# Fitting a minibinder to a chagasin domain protein

Let's begin with a phenylalanine. It sits in a loop of our target, a proteinase inhibitor I42 chagasin domain-containing protein from Methanosarcina, beside strands that offer several more hydrophobic side chains. Facing it is a helical minibinder of 80 residues. The structures here are computed rather than measured, and every verdict on binding is a prediction drawn from a modeled interface.

Here is the target sequence, possibly one domain of the full protein: MQELEVLPPINAAVGEIFEISIPSNPSSTGYNCLLSEMPSCVYFVESTYVPDEPTIPGKGGTSNFKFVAVESGNGPIIFHSVKFSQPLDILEPTPMQQRFVIVE

Here is the starting binder: SKEKEQFKERFMRTLEQVKSPKRREKFMQIFNEMIKLFDQVDEEFFEQVFDLFLKAVGVGNVQIAQLFLDQLKEEVKKNQ

Predicted structure:
Amino acid sequence: MQELEVLPPINAAVGEIFEISIPSNPSSTGYNCLLSEMPSCVYFVESTYVPDEPTIPGKGGTSNFKFVAVESGNGPIIFHSVKFSQPLDILEPTPMQQRFVIVE
Amino acid sequence: SKEKEQFKERFMRTLEQVKSPKRREKFMQIFNEMIKLFDQVDEEFFEQVFDLFLKAVGVGNVQIAQLFLDQLKEEVKKNQ
Repeated sequence: MQELEVLPPINAAVGEIFEISIPSNPSSTGYNCLLSEMPSCVYFVESTYVPDEPTIPGKGGTSNFKFVAVESGNGPIIFHSVKFSQPLDILEPTPMQQRFVIVE
Repeated sequence: SKEKEQFKERFMRTLEQVKSPKRREKFMQIFNEMIKLFDQVDEEFFEQVFDLFLKAVGVGNVQIAQLFLDQLKEEVKKNQ
């Protein structure tokens, strides 16, 4: 069994743009990656989805989340995988879905 | 209804975190559509979706907030 690695914190200067990339496969699994929490020291700019090549049904991709560091501070950026079923299926964050950020 | 007023209060409080006027307007439009669907789906399911919608509002993610509305609309279609 392969252990999941805890990612190191992101260090950013005020004004710096940074991105968090999370592998995702919503077309095959039904789970979408939700940005659910972030500290006040960052501002969420946009998310994009980039399918893996070649583009075929069921092949996953990468969800990219772009942020700007807007003031000094720190805290976690947290994502959840969410599937629209009844009841909703919300997975606990993986190690890749939790990223501590430090803004100085 | 009283439940709808509580949802509106929670939404407006969360919306205060959104500094972009353009994003606030989009979230308001989405909320107004979402609340019209309250009586057309299971109440527990609506609450779960609404909780996720508020998380999207809090981080300023208009795209995912729209996805939640779209999914709620799909659920309404299934109930008809």

That phenylalanine is F84. The binder's helices 3 and 4 cover it and the nearby surface, while helix 2 reaches the target's Y43. Every mutation is in the binder, and we compare each design with the best so far, the working design.

## L52M

We first change leucine 52 in helix 3 to methionine, and the predicted effect is positive. The leucine lies against the target's V82, L88 and I90. Methionine keeps I90, gives up the others and reaches L34, while the binder's Q48 picks up target P87. A flexible hydrophobic chain may simply find another comfortable fit on this greasy patch. L52M enters the working design.

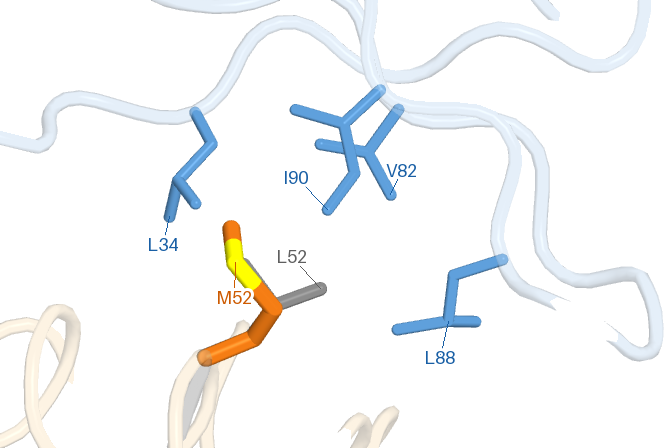
L52M is shown with the old side chain in gray, the new one in orange, and target residues L34, V82, L88 and I90 in blue. Only one of the repeated predictions is pictured each time, with dashes for its possible hydrogen bonds; some don't hold up in repeat predictions, and the text doesn't count them.

## R23D

R23D, in helix 2, is expected to reduce affinity. The arginine rests on the target's Y43 and hydrogen bonds to the backbone of F44 and V45, whereas aspartate makes no lasting contact. It is probably too short, and it cannot donate hydrogen bonds to backbone carbonyls as arginine can. We keep R23.

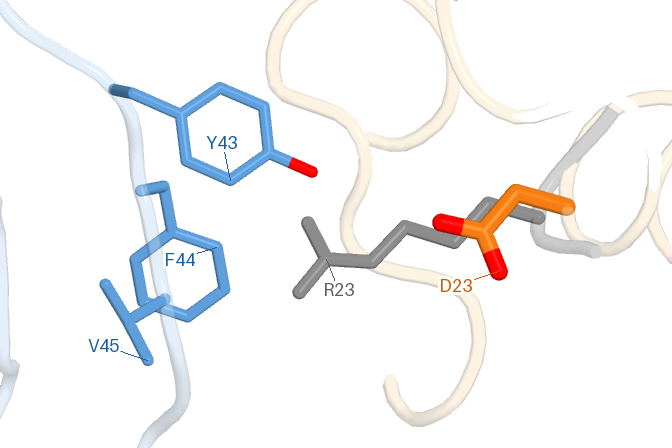
R23D is shown with target residues Y43, F44 and V45.

## N61D

In the loop between helices 3 and 4, N61D is computed to be favorable. Both residues lie against the target's F44, so the contacts don't explain the gain. Aspartate keeps the shape of asparagine and adds a charge, which might help organize the loop or the start of helix 4. We carry D61 forward.

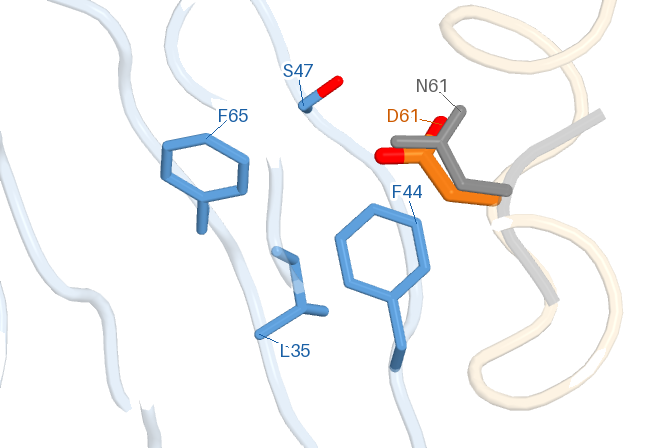
N61D is shown with target residues L35, F44, S47 and F65.

## K55E

Reversing a charge in helix 3 with K55E is predicted to destabilize the complex severely. The lysine only grazes the target's S36, yet with glutamate the binder has no reliable placement. Perhaps the new negative charge is unwelcome near the target's E37. The lysine stays.

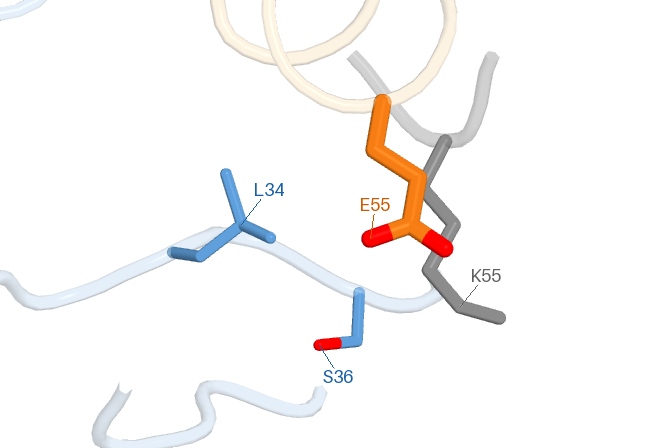
K55E is shown with target residues L34 and S36.

## E5K/F45Y/V59P/F68M

For E5K/F45Y/V59P/F68M, the predicted effect is strongly negative. Position 5, in helix 1, is off the interface either way. In helix 3, Y45 keeps the target's Q86 and L88 but loses F84, and P59 keeps L35 and M38 but loses E37. In helix 4, M68 holds L34 and F84 but lets go of V82. Target F84 also trades the binder's V49 for L67.

Proline is a natural suspect because it disrupts helical hydrogen bonding, but we cannot single out any mutation. We drop the whole set.

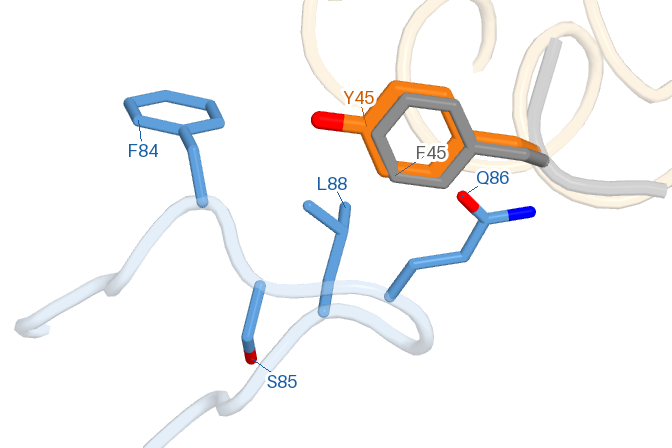
F45Y is shown with target residues F84, S85, Q86 and L88.

## R23H/F45V/Q48N/V49I

R23H/F45V/Q48N/V49I is expected to reduce affinity sharply. In the working design, R23 hydrogen bonds to the target's strand at Y43 to V45. From helix 3, F45, Q48 and V49 surround target L88, with Q48 bonding to its backbone. The variant yields no trustworthy arrangement to inspect. Shortening side chains in both regions plausibly weakens two anchors at once, though the blame can't be divided. None of these is kept.

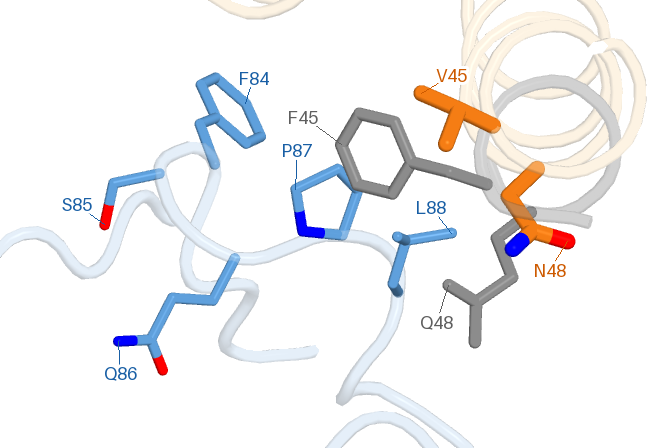
F45V and Q48N are shown with target residues F84, S85, Q86, P87 and L88.

## D61S

Back in the binder's loop, D61S is computed to be highly unfavorable. Aspartate leans on the target's F44, while serine leaves the binder's placement uncertain. Since asparagine also serves here, charge is unlikely to be the whole story. Serine may be too small to meet F44 or support the loop. D61 remains.

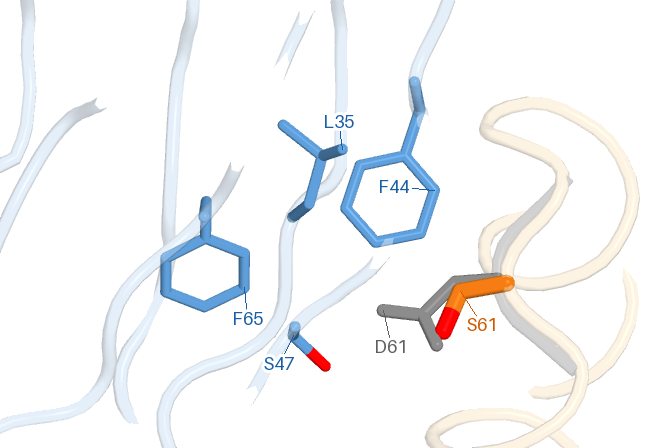
D61S, laid onto the earlier design's pose, is shown with target residues L35, F44, S47 and F65.

## L72V

L72V, in helix 4, is predicted to destabilize the complex. Leucine just brushes the target's F84, and valine has no persistent contact. The neighbors shift too: binder F45 and V49 lose F84, L67 gains it, and F68 loses target V82. This suggests that L72 helps position the side chains around it, so we retain it.

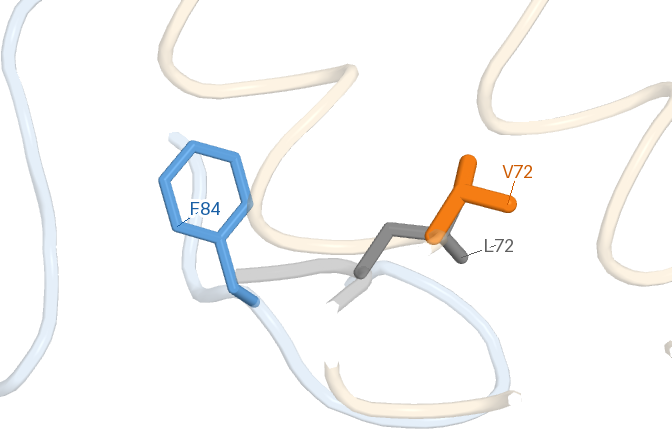
L72V is shown with target residue F84.

## V59Y

With V59Y, at the end of helix 3, the predicted effect is strongly negative. Valine nestles among the target's L35, E37 and M38, and with tyrosine no dependable pose emerges. The ring is probably too bulky for that spot. We stay with valine.

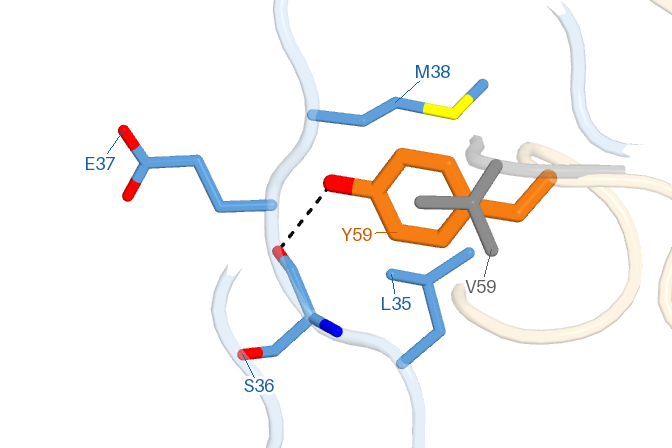
V59Y is shown with target residues L35, S36, E37 and M38.

## V59L

V59L is expected to reduce affinity greatly. Leucine still reaches the target's L35 and M38 but exchanges E37 for S36, and farther along the helix, binder F45 loses target L88. One extra carbon and a different branch point may be enough to unseat helix 3. Taken with tyrosine and proline, this suggests a site that wants valine's particular shape, and V59 stays.

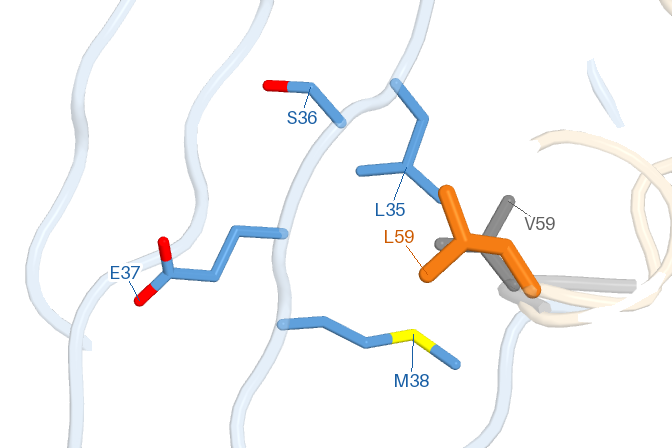
V59L is shown with target residues L35, S36, E37 and M38.

## M52L

M52L restores the original residue in helix 3, and it is predicted to stabilize the complex. Leucine leaves the target's L34, keeps I90 and regains V82 and L88. Meanwhile, binder Q48 loses target P87, and F68 loses V82.

Notice that the opposite swap was also computed to be favorable. The background now contains D61, which may alter the preference, but the contacts don't settle the matter. Both hydrophobic residues appear to fit, and L52 rejoins the working design.

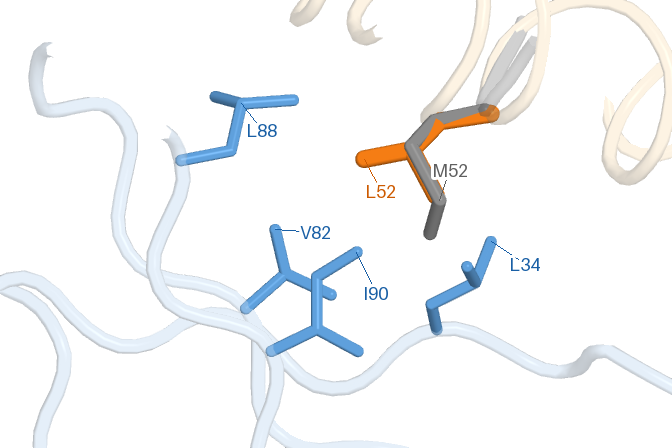
M52L is shown with target residues L34, V82, L88 and I90.

## K55A

K55A, in helix 3, is computed to be very unfavorable. Lysine skims the target's L34, L35 and S36, and alanine skims only L35 and S36. Binder L52 also loses target V82. Alanine brings no negative charge, so repulsion alone can't account for both mutations tried here. Lysine's positive charge or long chain probably contributes more than its light contacts suggest. We keep it.

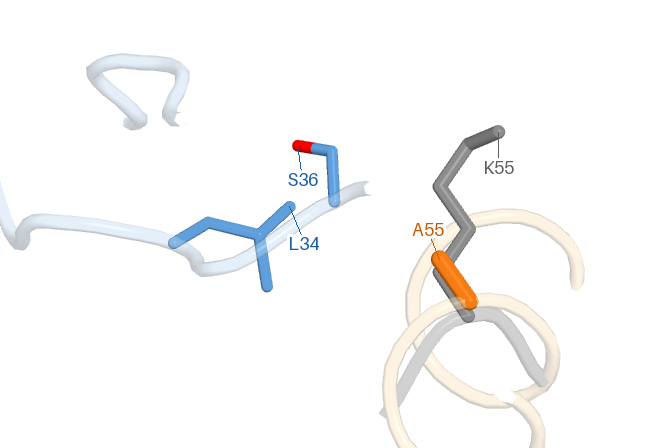
K55A is shown with target residues L34 and S36.

## G58A

G58A, late in helix 3, leaves predicted affinity essentially unchanged. Neither residue makes a steady contact with the target. Alanine generally suits helices better than glycine, but no benefit shows here, and the working design keeps G58.

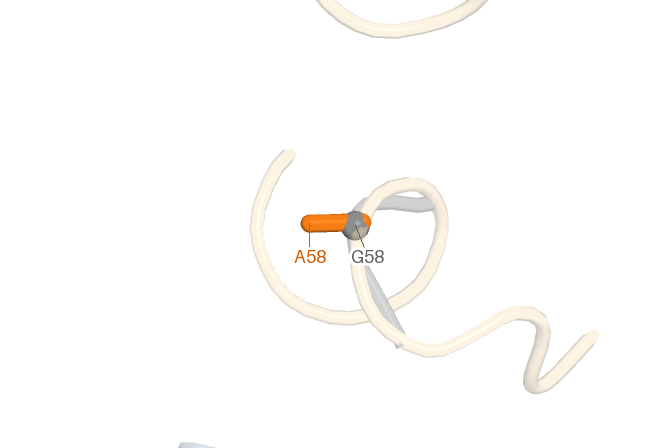
G58A is shown with no target residue close enough to be drawn.

## K22E/A56S/I64M/F68L

K22E/A56S/I64M/F68L is expected to enhance affinity. Position 22, in helix 2, stays clear of the target. In helix 3, S56 lightly touches the target's L34, where alanine had no steady contact. In helix 4, M64 takes over isoleucine's contact with L34, and position 68 moves from L34 to F84 on becoming leucine.

Elsewhere, binder L52 gains target L34, K55 settles against S36, and V59 gains E37, although V49 loses F84. The repacking may seat helix 3 more closely, but no single mutation can claim the credit. All four go forward.

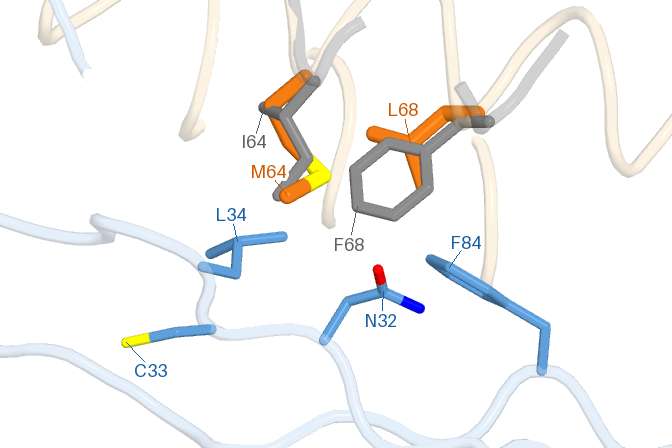
I64M and F68L are shown with target residues N32, C33, L34 and F84.

## Q71E

For Q71E, in helix 4, the predicted effect is neutral. Both side chains lie against the target's F84. They are nearly the same shape, which may matter more here than charge. We leave Q71 in place.

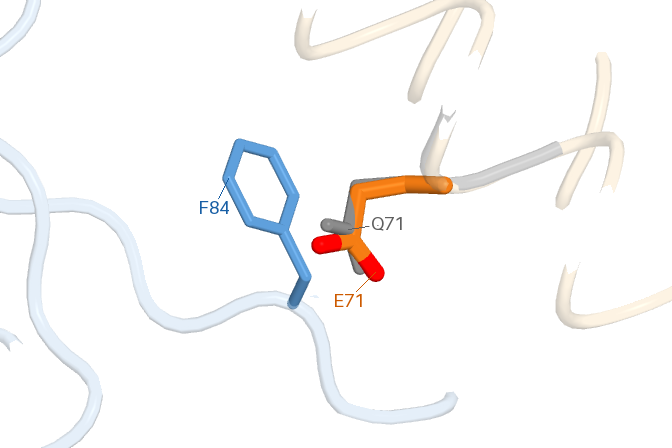
Q71E is shown with target residue F84.

## E75K

Farther along helix 4, E75K is computed to make little difference. Either residue only grazes the target's Q86, so the charge probably faces mostly solvent. E75 stays.

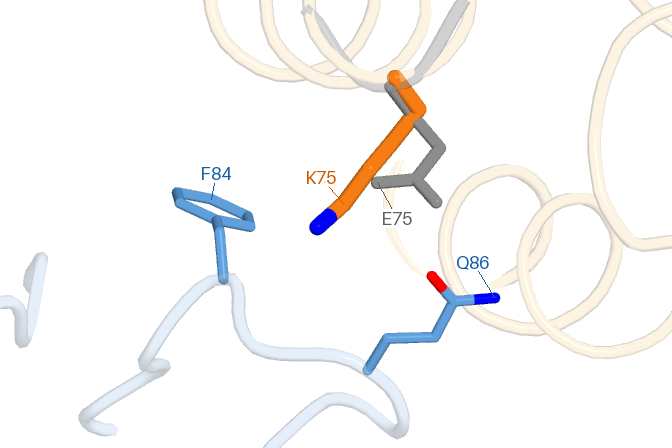
E75K is shown with target residues F84 and Q86.

## What this target wants

The best design carries K22E/A56S/N61D/I64M/F68L. It is predicted to bind far better than the starting binder, and its interface is modeled with confidence.

Here is its sequence: SKEKEQFKERFMRTLEQVKSPERREKFMQIFNEMIKLFDQVDEEFFEQVFDLFLKSVGVGDVQMAQLLLDQLKEEVKKNQ

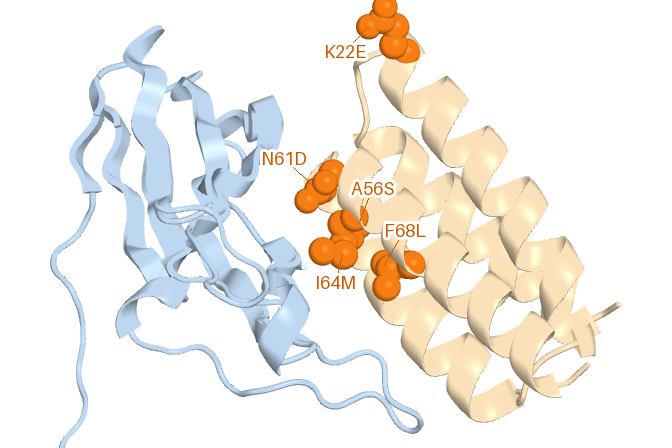
The whole final complex is shown with the target in pale blue, the binder in pale orange, and side chains that differ from the start as orange spheres.

The predictions favor a hydrophobic center. The binder's L52 meets the target's L34, V82, L88 and I90, and methionine also fits there. Binder F45, Q48 and V49 gather around target L88, and M64 covers L34. Our opening phenylalanine, F84, is met by binder L67, L68 and Q71, with L72 apparently supporting the arrangement.

Around that center, the predictions favor particular side chains on the binder: arginine at 23 to hydrogen bond with the target's strand, lysine at 55 beside target S36, a compact valine at 59 against target L35, E37 and M38, and aspartate at 61 against target F44. Positions 58, 71 and 75 tolerate the swaps tried.

They disfavor a short acidic residue at 23, glutamate or alanine at 55, larger side chains at 59, and smaller ones at 61 or 72. Even where a residue hardly touches this target, as at 55 and 72, replacing it can be costly for predicted affinity.